# Antibody Fv mutants modelled against an IS66 family transposase

The starting design was an antibody Fv for which the prediction found no reliable placement on its target, an IS66 family transposase from Cyanophyceae. Binding was never measured, so all structures and outcomes described here are computed.

Target sequence: MTQKIIESDKLISNLLQTIEPKGIADESMRHTVEILLNLIEQLQSEVKELRAENQRLRDHSSILR

Starting Fv: VH: QVQLVESGPGRVKPSQTLSLTCTVSGDSSGINTATWNWIRQPAGKELEWIGRIFFTELTRYNPSLKSRVTISVDRSKNEFSLTLNSVTAADTAVYFCGRFRRRSNSTYWGQGTLVTVSS VL: AIQMTQSPSTLSASVGDRVTITCRASQDVFNWLAWYQQKPGKAPKLLIYDADTLQSGVPTRFSGSGSGTEFTLTISSLQPDDFASYYCQQDLRGITFGRGTKVEIK

A model of the two together, with the target as the first chain:
């Protein structure tokens, strides 16, 4: 679980780093791409928080057994 | 080059409200496209995260402070703000604002501003 | 909240020493851990992110290792500029910092 999540995170990070908004000539497209990248960062943060809560709940359940 | 500067009163009376502003300059993406944080550090003690605000204005707060904290953004002034209600001497600290952006692995901190809670 | 237990709280060392600082998380934080350096009166400076990735401009004598709940910051050969306080930080669920390790001259 932990190692698969780390591997997935590194894969996503590497892919996102290949996207360079400064290299997009069209201003409207550059703006849109920047917004999408920031939305991805926010969603990643929310997924991280959900995974942390899920892990906490699973660990709590194991203690009660 | 992104610069963050904290501003606000250096002294607040107990039971009053602490209000701070972080002014952001040097980034054409502006405050509208990043995630902004408040952190504090009492003298000689560990750093404490207060909370963050996303560019969508969604907020997340430290559970220990959540009942007293509000973080907001003023897009027209390129600023984001901290409000902490009902302060006590335990809220005396150096307050930092920060931008932590994972995509570009950039971390920017303000220089910090001391806020003393005293009569 | 995720607690970060950092040790030692104070470490005395000489220039040239290998320094090791440890940080333990109260739950699995995967690789979402950073290390900061802080000097008195200054804001923290990022050294290591994602547990083991060196920030641009940080000397290669700094390295990080670990994942899950156990993490280590290593300074391979301590320099005069390295006498400071060091903090680990998780960013999985909110942000939590360790209590810090002060590295002092022996």
């Amino acid at each position: 679980m932990t190692q698969k999540i780390i591997e997935s995170d590194k894969l996503i990070s590497n892919l996102l780093q290949t996207i360079e908004p400064k290299g997009i000539a069209d201003e409207s497209m550059r703006h849109t791409v920047e917004i999408l990248l920031n939305l991805i960062e926010q969603l990643q943060s929310e997924v991280k928080e959900l995974r942390a809560e899920n892990q906490r709940l699973r660990d709590h359940s194991s203690i009660l057994r | 080059q992104v610069q963050l500067v904290e501003s606000g009163p250096g002294r607040v009376k107990p039971s009053q409200t602490l209000s701070l502003t972080c002014t952001v300059s040097g980034d054409s993406s502006g405050i509208n496209t990043a995630t902004w944080n408040w952190i504090r550090q009492p003298a000689g003690k560990e750093l404490e995260w207060i909370g963050r605000i996303f560019f969508t204005e969604l907020t997340r707060y430290n559970p220990s402070l959540k009942s007293r904290v509000t973080i907001s953004v003023d897009r027209s002034k390129n600023e984001f703000s901290l409000t902490l209600n009902s302060v006590t001497a335990a809220d005396t600290a150096v307050y930092f604002c920060g931008r932590f952006r994972r995509r570009s692995n950039s971390t920017y901190w303000g220089q910090g501003t001391l806020v003393t809670v005293s009569s | 909240a995720i607690q970060m237990t950092q040790s030692p709280s104070t470490l005395s060392a000489s220039v040239g020493d290998r320094v090791t600082i440890t940080c333990r998380a109260s739950q699995d934080v995967f690789n979402w851990l950073a290390w900061y350096q802080q000097k008195p009166g200054k804001a923290p400076k990022l050294l290591i992110y994602d547990a083991d990735t060196l920030q641009s401009g940080v000397p290669t004598r700094f390295s990080g290792s670990g994942s899950g709940t156990e993490f280590t910051l290593t300074i391979s050969s301590l320099q005069p500029d390295d006498f400071a306080s060091y903090y680990c930080q998780q960013d999985l669920r909110g942000i939590t910092f360790g209590r810090g390790t002060k590295v002092e001259i022996k």

Numbering is sequential along each chain and follows no antibody scheme. Binder residues are marked VH or VL, and unmarked residues belong to the target. Each mutant was made from, and compared with, the best design up to that point, called the parent sequence.

## The CDR loops of VH and VL

The mutant combining VH F54M, F55I and T56S ranked worse than the parent sequence. It replaced two aromatic rings in CDR-H2 with aliphatic side chains and removed a methyl group beside them. Neither design docked convincingly, so contacts could not explain the difference.

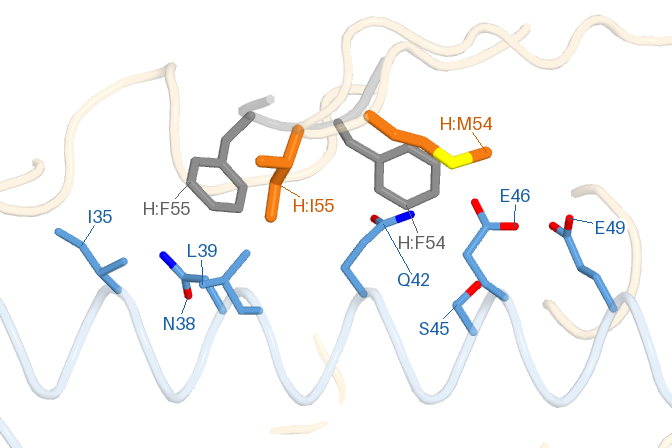
VH F55I and F54M with target residues including Ile35, Asn38, Gln42 and Ser45; close-ups show old side chains in gray, new ones in orange and the target's residues in blue. Throughout, dashed lines are the polar contacts of just the one model drawn; a bond that most other predictions lack is treated as absent in the text.

VL D91I came out behind in the prediction. Exchanging a CDR-L3 carboxylate for a branched hydrocarbon left the placement of the Fv unresolved.

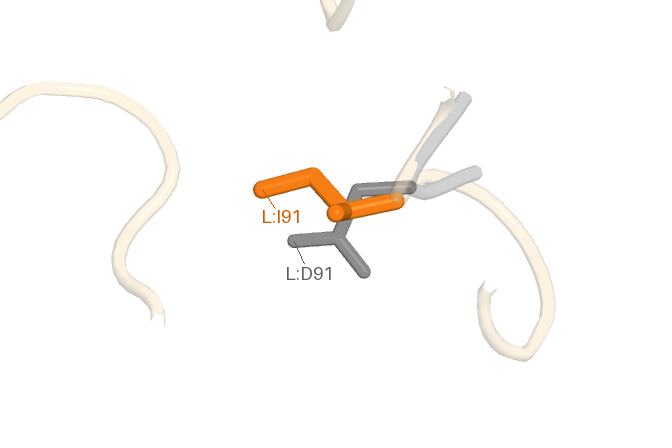
VL D91I, with the old binder laid onto the new pose and no target residue near enough to draw.

VL F30T gave a predicted loss. It shrank a large hydrophobic side chain in CDR-L1 to a small polar one, but there were no dependable contacts to compare.

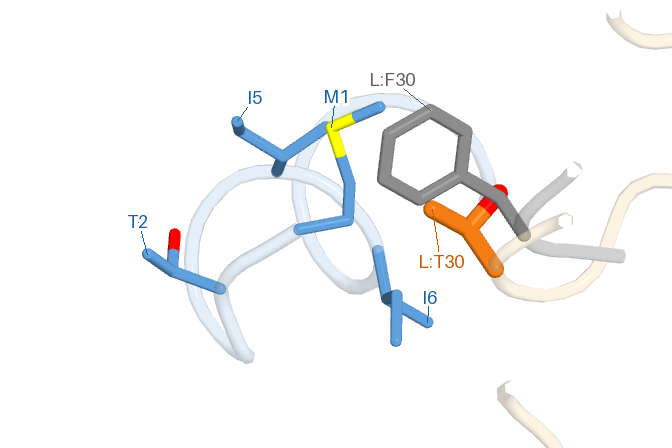
VL F30T with target Met1, Thr2, Ile5 and Ile6.

Together, VH R60L, VH S104H and VL D91T ranked worse. They removed a positive charge from CDR-H2 and a negative one from CDR-L3, while adding an imidazole to CDR-H3. Their separate effects were unknown.

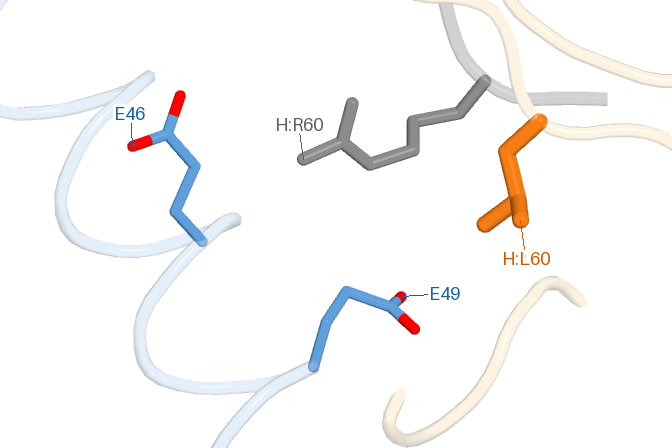
VH R60L with target Glu46 and Glu49.

The mutant carrying VH R103Y, VH N105D and VL D91Y fell behind the parent sequence. With a tyrosine added to each of the third CDRs and an acid to CDR-H3, the binding mode remained undefined.

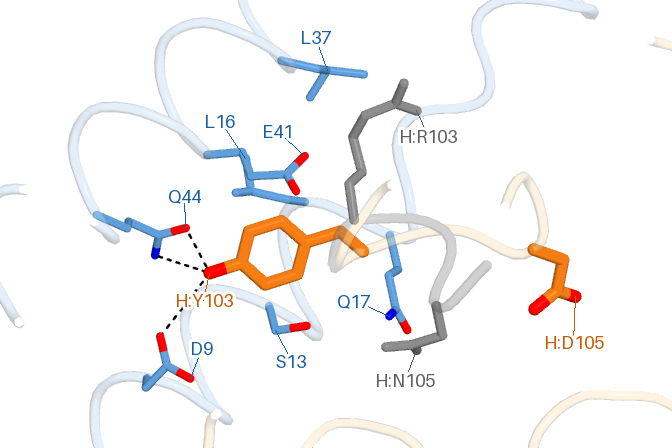
VH R103Y and N105D with target residues including Ser13, Leu16, Gln17 and Glu41.

A predicted loss followed VH S29D, R60S and N105S. These mutations, one in each VH loop, made the domain more negative without settling its position.

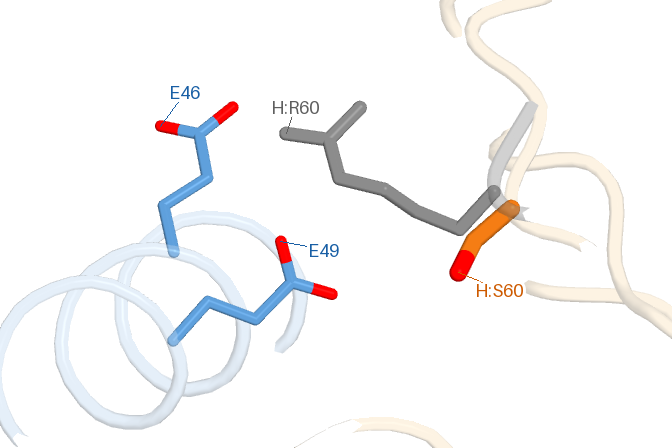
VH R60S with target Glu46 and Glu49.

VH A34G ranked worse. Glycine may have loosened CDR-H1, although the models were too uncertain to show this.

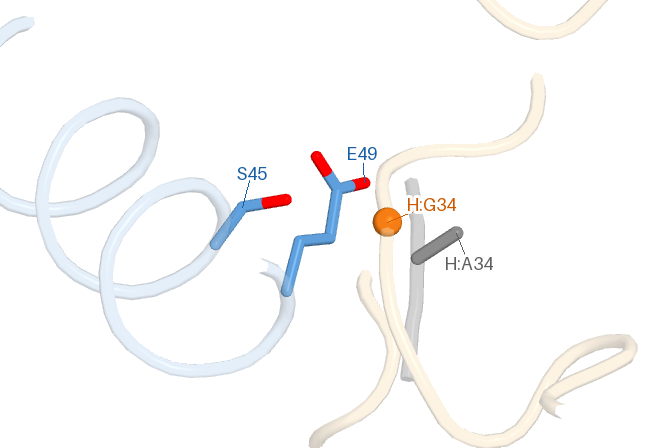
VH A34G with target Ser45 and Glu49, the old binder laid onto the new pose.

With VH R60W, the Fv came out behind. This mutation alone traded the CDR-H2 arginine for a bulky neutral ring, suggesting that charge or flexibility mattered there, though no contacts could confirm it.

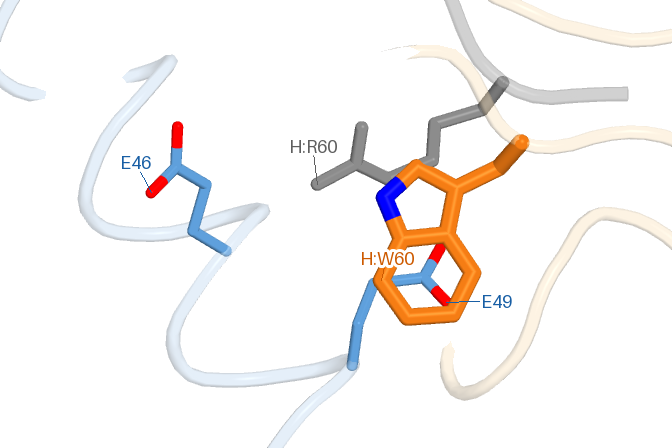
VH R60W with target Glu46 and Glu49.

VL R93I ranked about level with the parent sequence. A hydrophobic side chain at this CDR-L3 position left the docking as uncertain as arginine had.

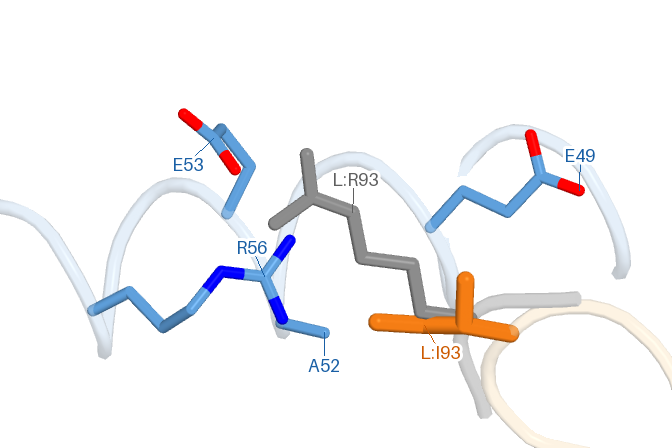
VL R93I with target Glu49, Ala52, Glu53 and Arg56.

The combination of VH S29I, VH R103Q and VL F30M produced a predicted loss. It made CDR-H1 more hydrophobic, removed a charge from CDR-H3 and took a ring from CDR-L1. No trustworthy interface emerged to explain the result. The starting design was still the parent sequence.

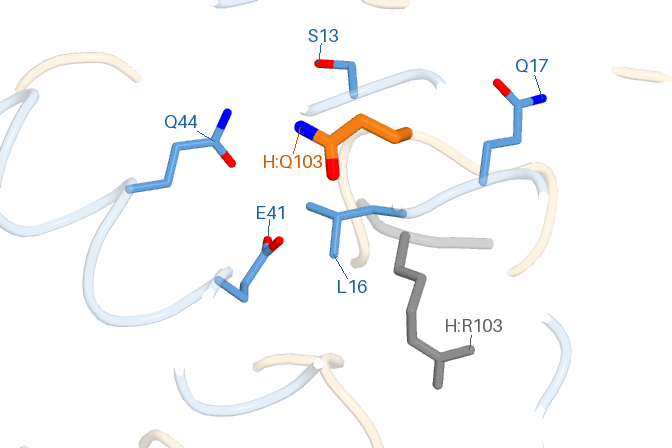
VH R103Q with target Ser13, Leu16, Gln17, Glu41 and Gln44, the old binder laid onto the new pose.

## CDR-L3 and the helix around Glu49

VL R93S came out far ahead in the prediction and became the parent sequence. The Fv now adopted a defined pose, in which VL Ser93 hydrogen-bonded to Glu49. Because isoleucine had made little difference, removing the arginine was evidently not enough. A small polar side chain probably let the loop approach the helix closely while offering the glutamate a partner.

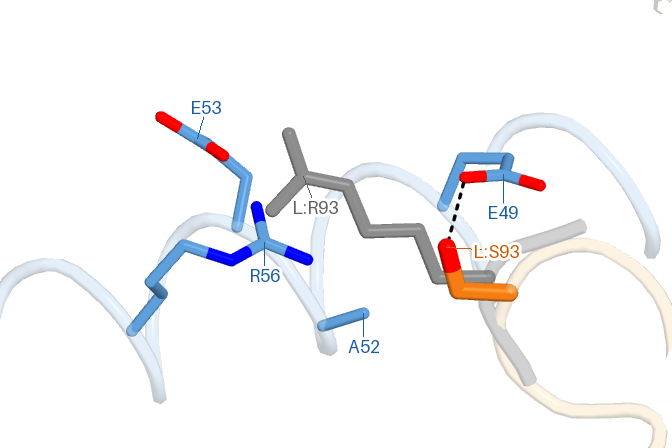
VL R93S with target Glu49, Ala52, Glu53 and Arg56.

VH R60K, VL Y49D and VL L92I together caused a large predicted loss. VH Lys60 preserved the arginine's salt bridges to Glu46 and Glu49. VL Ile92 lay against Lys48 and Ala52, as leucine had, and added a main-chain hydrogen bond with Glu49. In the framework, however, VL Asp49 did not maintain the tyrosine's hydrogen bond to Gln17.

Elsewhere, VH Arg101 gained packing against Glu41, but three polar links disappeared: VH Thr35 to Glu41, VL Asp91 to Lys48 and VL Ser93 to Glu49. These losses may explain the result, though they could not be assigned to one mutation.

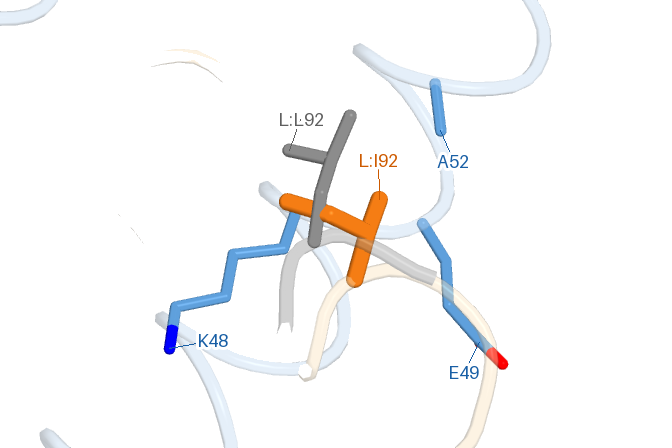
VL L92I with target Lys48, Glu49 and Ala52.

## The VH loops and CDR-L1

The mutant with VH F55W, VH R102F and VL Q27Y ranked worse. VH Trp55 covered Asn38 and Leu39, like the phenylalanine before it. VH Phe102 rested on Leu16 and Glu41, where arginine had made no persistent contact. VL Tyr27 gave up the glutamine's hydrogen bond to the Ala52 backbone and leaned on Gln55, which VL Asp28 no longer touched. VL Tyr49 also gained packing against Gln17. The added aromatic contact may have been poor compensation for a lost hydrogen bond on this largely polar surface.

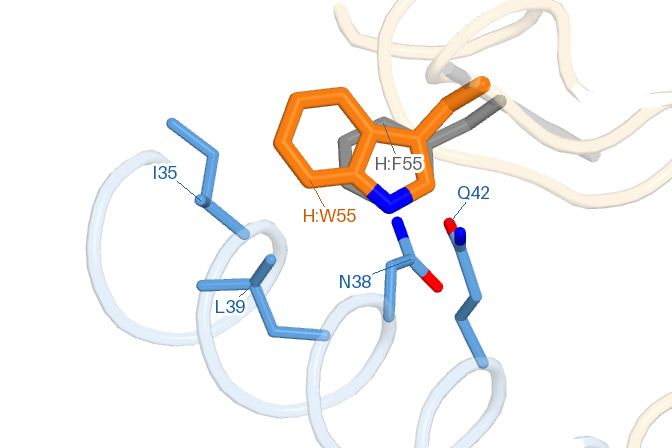
VH F55W with target Ile35, Asn38, Leu39 and Gln42.

VH F55Y, VH R103S and VL N31S yielded a predicted gain, and all three were carried into the new parent sequence. VH Tyr55 stayed against Asn38 but packed on Ile35 in place of Leu39. VH Ser103 retained the contact with Leu16, exchanging a hydrogen bond to the Ile19 backbone for one between its own main chain and that of Gln17. VL Ser31 met Ile6, as asparagine had.

The VL Asp50 backbone also gained a hydrogen bond to Lys10, while VL Asp28 lost one to Thr2. The two smaller side chains may have let the loops sit closer to the target, but no mutation was tested alone.

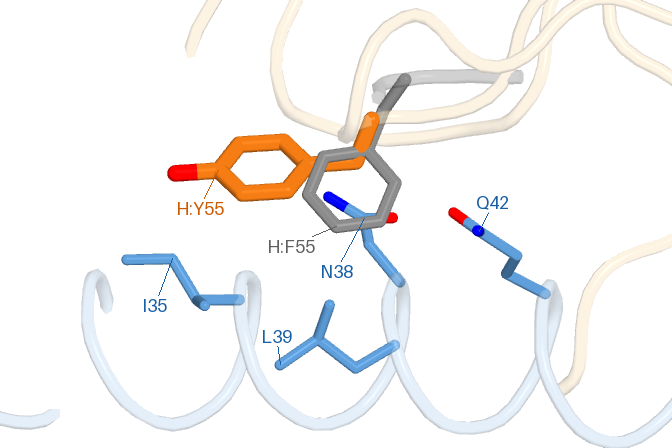
VH F55Y with target Ile35, Asn38, Leu39 and Gln42.

## CDR-L2 and neighbouring loops

VH F54T, VH S103Y and VL D50G ranked far worse, and the Fv no longer had a reliable pose. In the parent sequence, VH Phe54 had packed against Gln42 and Ser45, VH Ser103 had sat against Leu16 and Gln17, and VL Asp50 had hydrogen-bonded to Lys10 and Ser13. Loss of the ring, crowding by tyrosine or removal of the carboxylate could each have contributed.

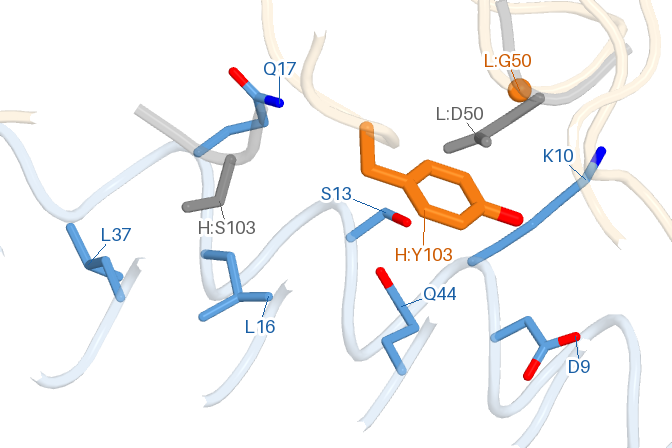
VH S103Y and VL D50G with target residues including Lys10, Ser13, Leu16 and Gln17, the mutant laid onto the earlier design's pose.

VL D50R alone left the Fv far behind in the prediction, with its placement again uncertain. The aspartate had bonded to Ser13 through its side chain and to Lys10 through its backbone. Arginine removed that short acceptor and probably brought a positive charge close to Lys10. A need for the carboxylate would also fit the preceding mutant, which had glycine here.

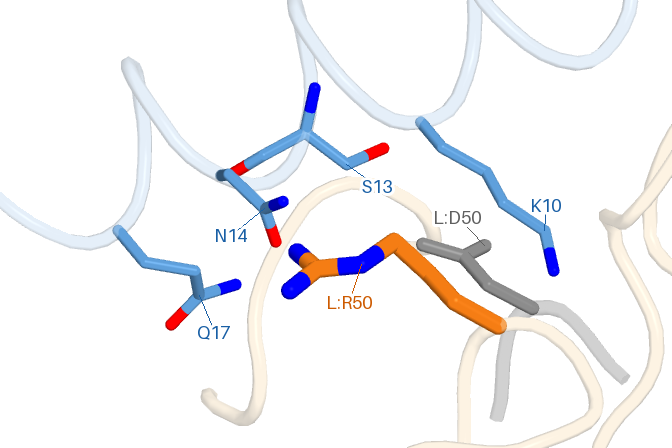
VL D50R with target Lys10, Ser13, Asn14 and Gln17, the mutant laid onto the earlier design's pose.

## The interface as a whole

The best design carried VH F55Y, VH R103S, VL N31S and VL R93S. It ranked far better than the start, and its interface was predicted with moderate confidence.

Final Fv: VH: QVQLVESGPGRVKPSQTLSLTCTVSGDSSGINTATWNWIRQPAGKELEWIGRIFYTELTRYNPSLKSRVTISVDRSKNEFSLTLNSVTAADTAVYFCGRFRRSSNSTYWGQGTLVTVSS VL: AIQMTQSPSTLSASVGDRVTITCRASQDVFSWLAWYQQKPGKAPKLLIYDADTLQSGVPTRFSGSGSGTEFTLTISSLQPDDFASYYCQQDLSGITFGRGTKVEIK

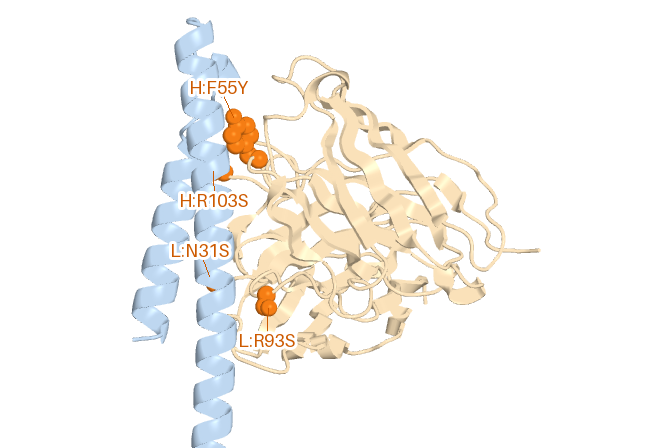
The final complex, with the target in pale blue, the binder in pale orange and side chains that differ from the start as orange spheres.

The predictions favored a binder that matched the charged and polar groups on two helical stretches of the target. Along Thr2 to Gln17, they favored acids at VL 50 and 52, facing Ser13 and Lys10. VL Phe30 covered Thr2, Ile5 and Ile6, while VL Trp32 hydrogen-bonded to Asp9 and reached across to Gln44 and Lys48. Serines at VL 31 and VH 103 suited this region, although they were only tested in combination.

Along Glu34 to Ala52, the clearest preference was for a small hydroxyl side chain at VL 93, facing Glu49. Beside it, VL Asp91 paired with Lys48, and VH Arg60 with Glu46. Aromatic rings at VH 54 and 55 supplied packing from Ile35 to Ser45. Hydrogen bonds ran from VH Ser29 to Glu34, VH Arg102 to Asn38, VH Thr35 to Glu41 and VH Thr56 to Gln42, and VH Asp27 formed a further salt bridge with Lys22.

Above all, the predictions argued against arginine at VL 50, and favored serine over arginine or isoleucine at VL 93. With less certainty, since the poses were unresolved or the mutations combined, they disfavored replacing VL Phe30, VL Asp91 or VH Arg60, putting glycine at VH 34, or adding several bulky rings to this polar interface.